# Tuning a nanobody against a Hymenobacter DUF4259 protein

Our target is a DUF4259 domain-containing protein from Hymenobacter: MGTWGSGNFDSDDALDYLSDIANPLVEKLMEVVENPELADADEESNHCMAAVEILTMLSQYYSDTRLNPQFVADCRRTVLTQWDETIDELDPDPDYKVARRQVMEQSFDKLLAVVKHWQ

And here is the binder we start with, a nanobody: QVQLVESGGGLVQAGGSLRLSCAASGFTVSKNFMWWYRQAPGKEREWVAAIEPNTDYTWYADSVKGRFTISRDNAKNTVYLQMNSLKPEDTAVYYCNVMVEQPGGDLEDYWGQGTQVTVSA

Modelled complex:
């Protein structure tokens, strides 16, 4: 029996279900690192940042060797570079542009820290 | 050149307090995540506390939550670990840590030499 406690993540079944939810998010970020155009400002970058946020929330329970500090740093650089190169085509409010970039940076930095704790 | 120098360790009785310092050079502490780790004899190194860049939001291992406080002084480029209600199981070498992204994208991990904390019963 793959159960070792009464907590909601104290079973193999629950952790398998968690992996089914988290794996597509990691795979999305892997695709972005290899294909930066998948992080264009607006829709694509918003999906990337949502994936980062969800993975941060899940990280204390979800284990994946692909989700490591170097990978998070690669994602951060790729997404921010592509966003920087494409955001002005959307004619953004200057205050929004600055604030949004700071949130993106902080979100990646938080994920990096949480992933480092697993190691 | 990145350097981290821990200080403030020593011998203290259970229930006592110590404040550790980590003086940093070669990078700016306010722009980087900073960590404290510890390693007891015969055990693996474990994280203790972290402080986020810019916002000063803090993270703690369950074993120290409520007893330890990480903070920083940006003017002195220094990180602190205030340790209260110390227990014999807190006995360890305490290390300051930073991960810095290098030109070219490689993430490099820097550690101090550590400072010994010994808590007697």
């Amino acid at each position: 029996m793959g159960t070792w406690g009464s907590g909601n993540f104290d079973s193999d079944d629950a952790l398998d279900y968690l992996s089914d939810i988290a794996n597509p998010l990691v795979e999305k970020l892997m695709e972005v690192v290899e294909n930066p155009e998948l992080a264009d400002a607006d829709e694509e970058s918003n999906h990337c940042m949502a994936a980062v946020e969800i993975l941060t929330m899940l990280s204390q329970y979800y284990s994946d060797t692909r989700l490591n500090p170097q990978f998070v740093a690669d994602c951060r650089r790729t997404v921010l570079t592509q966003w920087d190169e494409t955001i002005d085509e959307l004619d953004p409010d200057p205050d929004y542009k600055v604030a949004r970039r700071q949130v993106m940076e902080q979100s990646f930095d938080k994920l990096l820290a949480v992933v480092k704790h697993w190691q | 050149q990145v350097q981290l120098v821990e200080s403030g360790g020593g011998l203290v009785q259970a229930g006592g307090s110590l404040r550790l310092s980590c003086a940093a050079s070669g990078f700016t502490v306010s722009k980087n995540f900073m960590w404290w780790y510890r390693q007891a004899p015969g055990k693996e190194r474990e994280w203790v506390a972290a402080i986020e860049p810019n916002t000063d939001y803090t993270w703690y291992a369950d074993s120290v939550k409520g007893r330890f406080t990480i903070s920083r002084d940006n003017a002195k480029n220094t990180v602190y670990l205030q340790m209260n209600s110390l227990k014999p199981e807190d006995t360890a070498v305490y290390y300051c840590n930073v991960m810095v992204e290098q030109p070219g994208g490689d993430l490099e991990d820097y550690w101090g030499q550590g400072t010994q904390v010994t808590v007697s019963a």

The site is a largely helical surface, where small A73 and A113 lie among charged residues such as R77, D109, K110 and K116. The binder's aromatic F33, W35, Y37, W47 and W59 cover the stretch from target D109 to H117. From its CDR3 loop, N97, M99 and D109 meet target K116, E101 pairs with target R77, and G105 and L107 touch the region around target Q70.

Numbering runs sequentially along each chain, with no antibody scheme, and every change is in the binder. Keep in mind that the complexes are computer models, and the binding outcomes are predictions drawn from them.

## 1. E101Q/L107I

Our summary for E101Q/L107I: a large predicted setback. In the starting design, our current lead, E101 forms a salt bridge with target R77, while L107 rests on target P69, Q70 and A73. Glutamine removes the charge, and isoleucine branches closer to the backbone. Either could matter, but the model cannot place this variant reliably, so we have no new contacts to read.

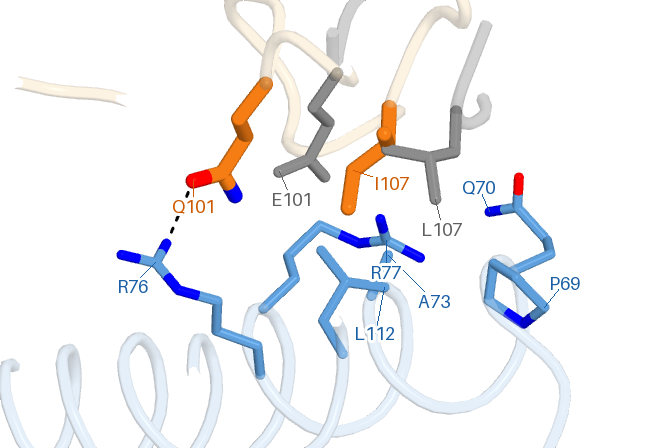
L107I and E101Q near target P69, Q70, A73, R76, R77 and L112, with old side chains gray, new ones orange and target residues blue. Dashes in these pictures mark polar contacts in a single prediction; the description keeps to bonds found in a majority of the models.

## 2. T55L/G105Q

From what the model says, T55L/G105Q likely diminishes binding. T55, in CDR2, only grazes target Q106, but the backbone of G105 hydrogen-bonds to target Q70 and R77. Neither replacement finds a steady partner, and the binder shifts. Its E101 trades target R77 for R76, D106 picks up R77, and M99 reaches L112, while L107 loses P69 and its bond to Q70. Apparently the gains don't cover the losses.

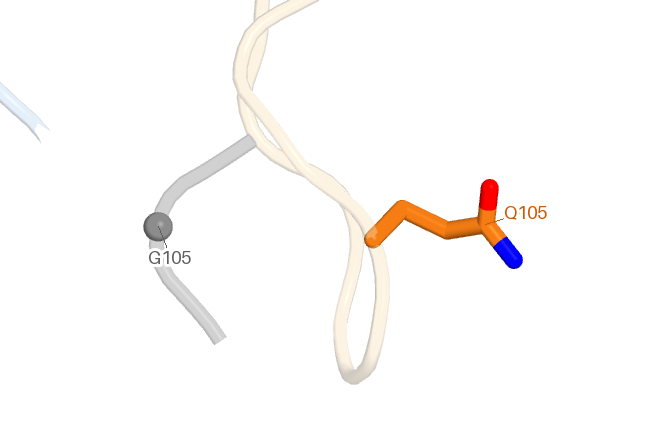
G105Q, with the old binder laid onto the new pose and no target residue near enough to draw.

## 3. W59M/L107Q

Think of W59M/L107Q as a major downgrade to predicted binding. In CDR2, W59 lays a broad ring against target K110 and V114, and methionine offers less surface. Glutamine puts a polar amide where L107 lies against target P69 and A73. Both plausibly weaken the packing, though with no trustworthy pose we can't separate them.

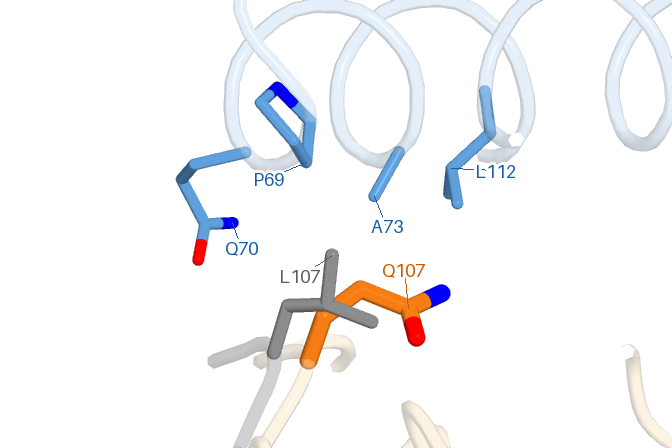
L107Q laid onto the earlier pose, beside target P69, Q70, A73 and L112.

## 4. N97R

The predicted binding verdict for N97R: sharply worsened. Here we have a single change, at the base of CDR3, where N97 hydrogen-bonds to target K116. Arginine is much longer and brings a positive charge toward that lysine. No convincing complex emerges, so crowding and repulsion are our inferences.

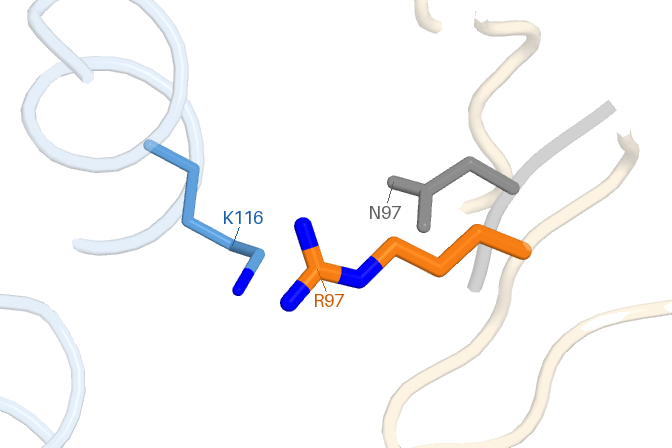
N97R beside target K116.

## 5. L107Y/D109K

For the L107Y/D109K variant, the model expects binding to deteriorate badly. The binder's D109 forms a salt bridge with target K116, and lysine would turn that attraction into repulsion. Tyrosine, meanwhile, asks the leucine's spot by target A73 to hold a large ring. The pose is too uncertain to tell us which matters more.

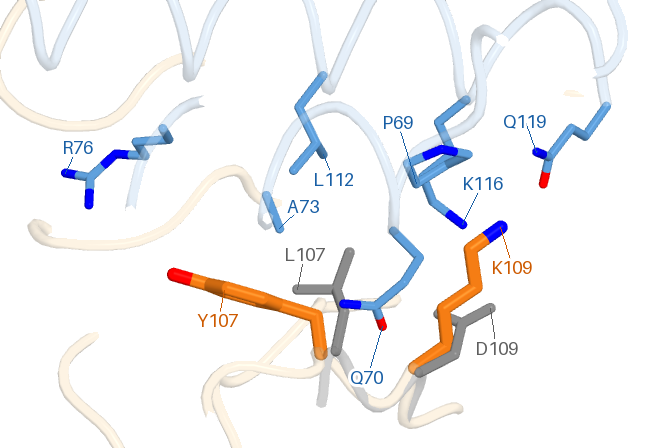
L107Y and D109K laid onto the earlier pose, with target P69, Q70, A73, R76, L112, K116 and Q119.

## 6. D106E/L107M

In summary, D106E/L107M is predicted to be a neutral change. Binder residue 106 just brushes target Q70, whichever acid it carries. M107 no longer rests on target P69, but it keeps the contacts with Q70 and A73, including the backbone hydrogen bond. A flexible, nonpolar side chain seems able to stand in for leucine. The starting design remains the current lead.

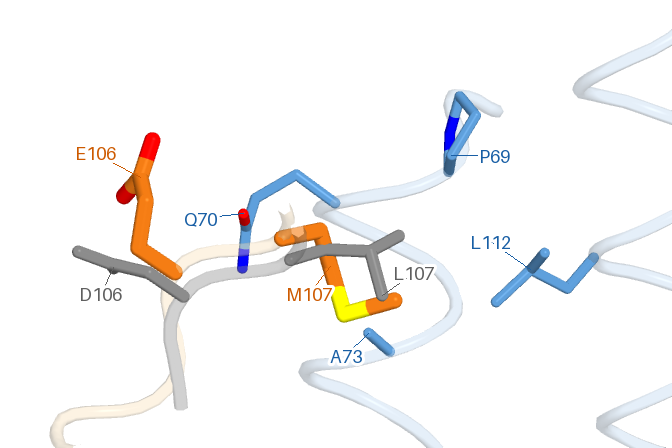
L107M and D106E, with target P69, Q70, A73 and L112.

## 7. M99V

According to the model, M99V likely enhances binding. M99 lies against target P69 and K116, and the shorter valine keeps only K116. Around it, the interface rearranges. Binder E101 moves from target R77 to R76, D106 pairs with R77, and W59 gains H117, while G105 lets go of Q70 and L107 leaves P69.

Perhaps the compact side chain lets the loop settle more comfortably. We saw the same arginine pairings in design 2, so they alone can't explain the gain. This becomes the current lead.

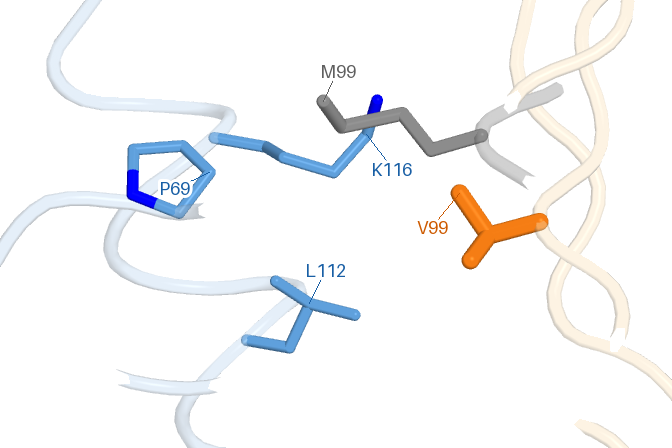
M99V with target P69, L112 and K116.

## 8. N54F/L107V

Read N54F/L107V as a steep downgrade in predicted binding. N54, in CDR2, has only a glancing contact with target Q106, so there is no obvious pocket for phenylalanine. L107 now sits against target A73 and R76, and valine may be too short to reach them. The model finds no dependable pose to test either idea.

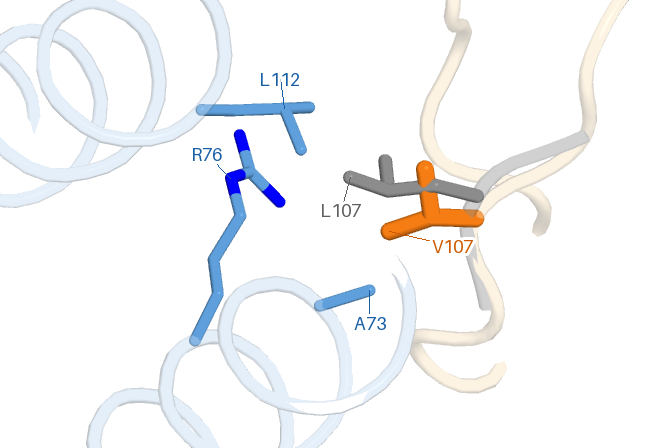
L107V with target A73, R76 and L112.

## 9. N97T

For N97T, the model's verdict is that binding is greatly worsened. Threonine is small, neutral and able to hydrogen-bond, yet the complex becomes uncertain. Its hydroxyl sits closer to the backbone than asparagine's amide oxygen does. So the bond to target K116 may depend on exact reach and geometry.

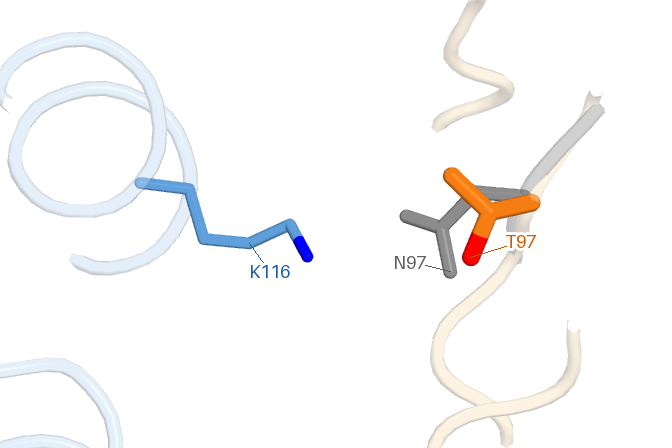
N97T laid onto the earlier pose, next to target K116.

## 10. N97E/E101D

With N97E/E101D, predicted binding deteriorates. E97 turns the hydrogen bond to target K116 into a salt bridge, which sounds attractive. But binder V99 and D109 both lose their hold on that lysine. D101 still pairs with target R76, though it now sits near the like charge of target E105. Either effect could be the cost, and we see why a new salt bridge has to be judged with its neighbours.

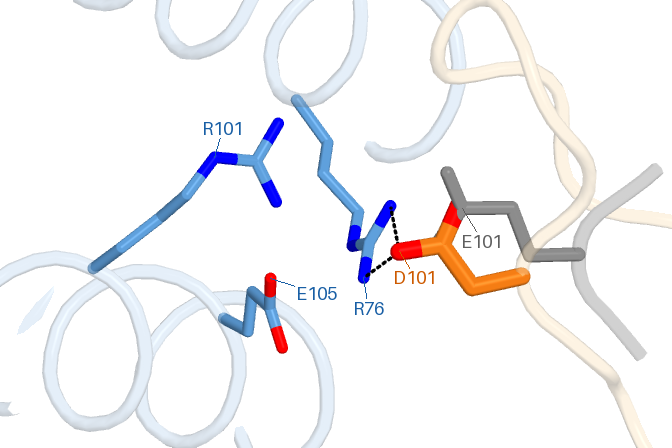
E101D with target R76, R101 and E105.

## 11. W35Q/L107D

The summary for W35Q/L107D is a severe predicted setback. W35, in CDR1, presses on target A113 and K116 and hydrogen-bonds to H117. Glutamine can hydrogen-bond too, but lacks the flat ring. Aspartate at 107 might suit target R76, yet gives up leucine's nonpolar contact with A73. Lost packing is a reasonable guess, since the model offers no reliable arrangement.

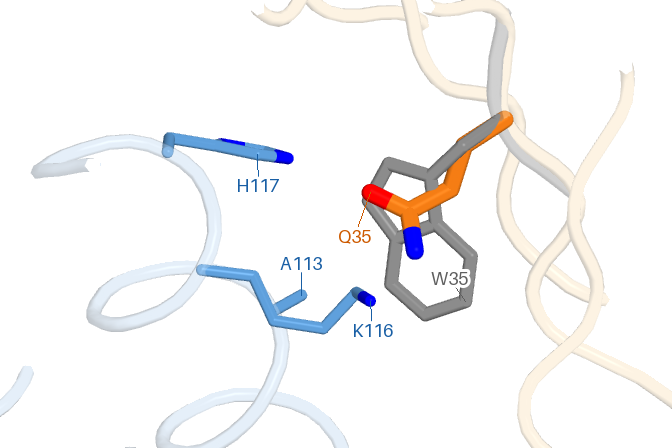
W35Q laid onto the earlier pose, with target A113, K116 and H117.

## 12. G105L/D109E

Going by the model, G105L/D109E likely enhances binding a great deal. G105 hardly reaches target R76 and R77, whereas leucine settles against R77, L80 and T81. That chemistry makes sense, since both target L80 and the stem of an arginine offer nonpolar surface.

Binder E109 keeps the salt bridge to target K116 with a longer arm, and framework Y37 gains a hydrogen bond to that lysine's backbone. The added packing is an appealing explanation, but the changes arrive together and share the credit. Both go into the current lead.

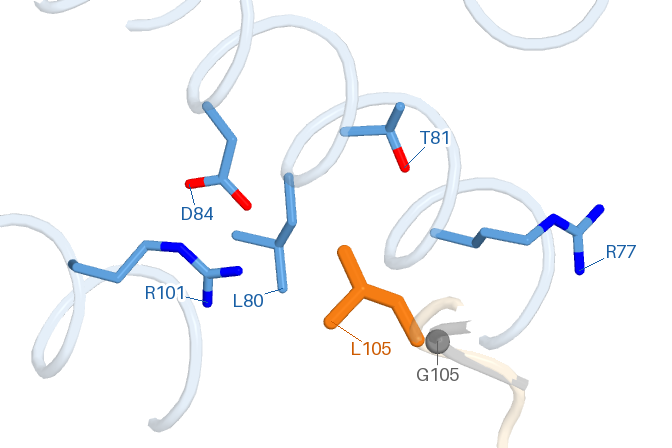
G105L with target R77, L80, T81, D84 and R101.

## 13. N97L/G104F

Consider N97L/G104F a large downgrade to expected binding. Leucine is roughly asparagine's size, but its side chain cannot hydrogen-bond to target K116. G104 only skims target R77, and phenylalanine there may restrict the loop. We get no credible pose, though the result fits our earlier changes at 97.

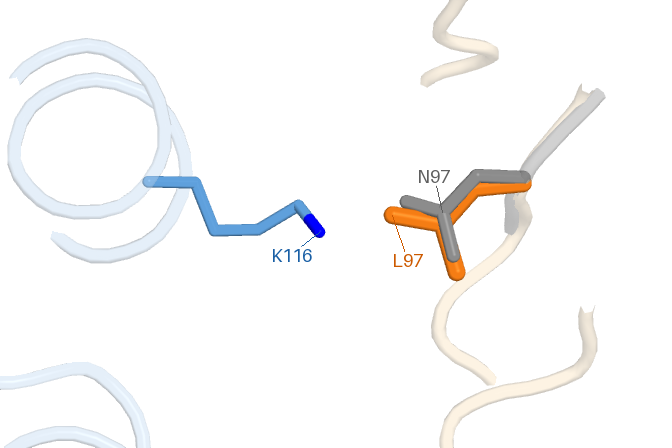
N97L laid onto the earlier pose, by target K116.

## 14. D106E

The computed binding verdict for D106E: steady. Unlike in design 6, this residue now starts with a salt bridge to target R77, and glutamate preserves it. Two flexible side chains can probably absorb one extra methylene. The current lead keeps D106.

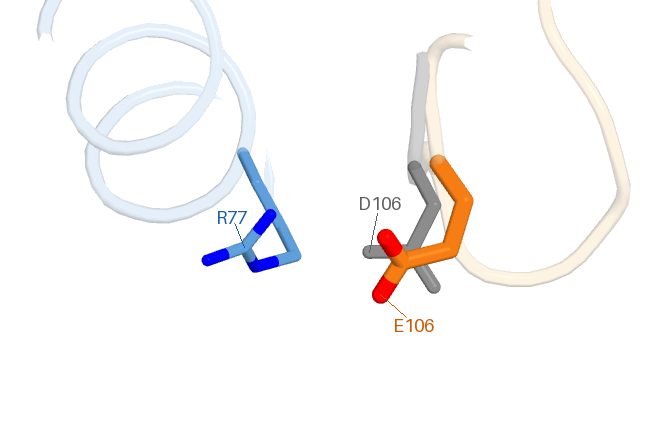
D106E beside target R77.

## 15. F33W/D106Y

For F33W/D106Y, the prediction is that binding improves. In CDR1, W33 covers the same target D109, K110 and A113 as phenylalanine, with a larger ring. Y106 gives up the salt bridge and lies against target R77 instead, as aromatic rings often do with arginine. Binder E52 also loses a salt bridge to target K110. Broader packing may outweigh those losses, though we can't say which ring contributes more. We carry both into the current lead.

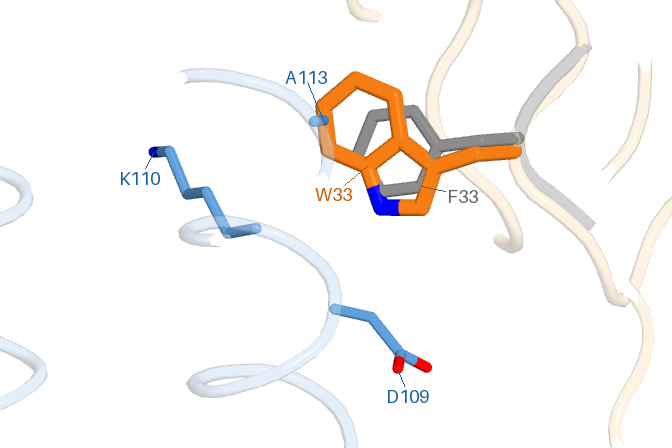
F33W with target D109, K110 and A113.

## 16. L107M

Summing up L107M: a neutral change in the prediction. Methionine touches target A73 and R76 just as leucine does, and binder Y37 gains a hydrogen bond to target K116 without evident benefit. As design 6 suggested, either nonpolar side chain seems to fit. The current lead keeps L107.

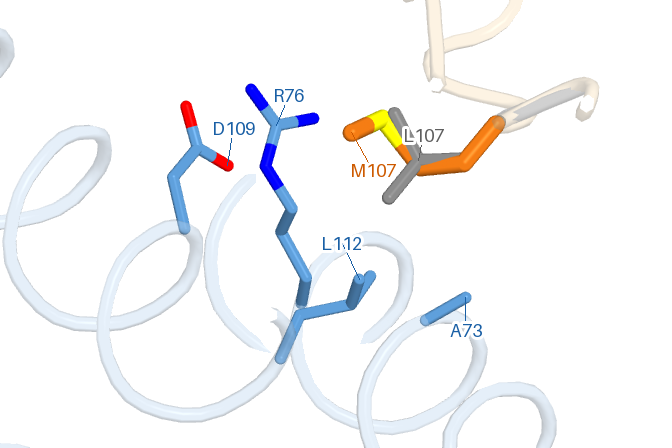
L107M with target A73, R76, D109 and L112.

## 17. V99M/L105G

The model suggests that V99M/L105G diminishes binding. Both positions return to their starting residues. M99 meets target L112 and K116, as V99 does by now, but G105 gives up leucine's contacts with target R77 and L80. That is the visible loss. Still, design 7 favored valine on its own, so both reversals may contribute.

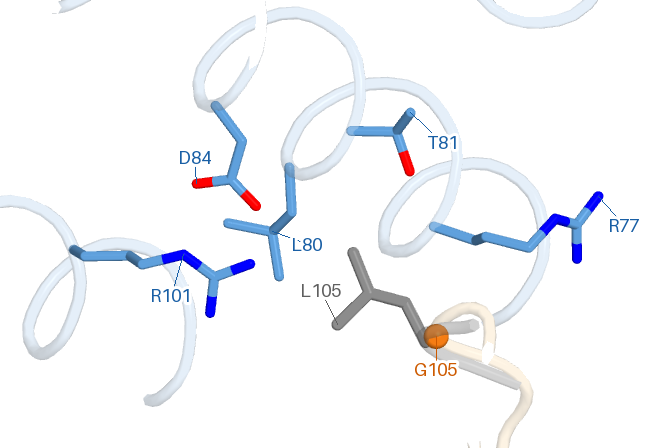
L105G with target R77, L80, T81, D84 and R101.

## 18. W35R/L105M

Think of W35R/L105M as a heavy downgrade to modelled binding. Arginine replaces the ring lying on target A113 and K116 with a positive charge near that lysine. Methionine looks a milder substitute for L105 against target R77 and L80. We might suspect W35R, but the binder can't be placed with confidence, and neither change is tested alone.

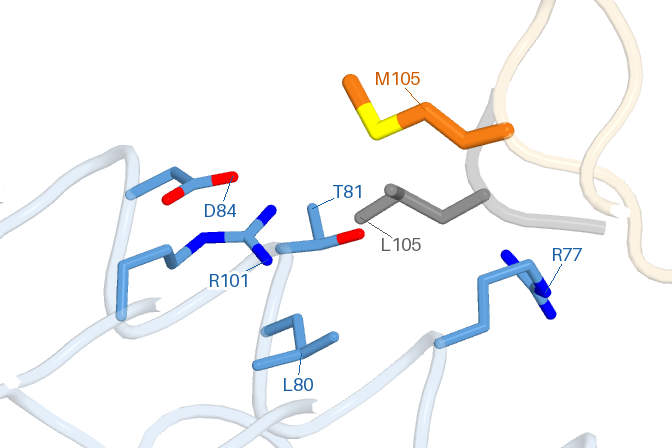
L105M laid onto the earlier pose, with target R77, L80, T81, D84 and R101.

## What this target wants

The best design overall is design 15, carrying F33W/M99V/G105L/D106Y/D109E. It has a confidently modelled interface and is predicted to bind far better than the start.

Here is its sequence: QVQLVESGGGLVQAGGSLRLSCAASGFTVSKNWMWWYRQAPGKEREWVAAIEPNTDYTWYADSVKGRFTISRDNAKNTVYLQMNSLKPEDTAVYYCNVVVEQPGLYLEEYWGQGTQVTVSA

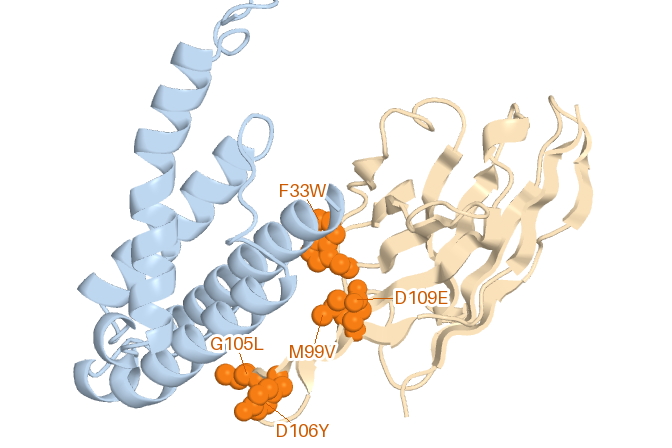
The whole final complex, target pale blue and binder pale orange, with side chains that differ from the start as orange spheres.

The predictions favor an aromatic face, made of binder W33, W35, Y37, W47 and W59, across target D109, K110, A113, K116 and H117. They also favor a particular setting for target K116: asparagine at binder 97 for the hydrogen bond, compact valine at 99, and an acid at 109.

Along the rest of CDR3, they favor glutamate at 101 for target R76, leucine at 105 for R77 and L80, and leucine or methionine at 107 for A73 and R76. Position 106 faces target R77 with an acid or, in the best design, tyrosine.

What should we avoid? The predictions argue against replacing N97, which fares poorly even as a lone change. Designs that remove W35 or W59, bring positive charge toward target K116, or put polar, aromatic or beta-branched residues at 107 also do badly. Most of that evidence comes from paired changes, so hold those warnings more loosely.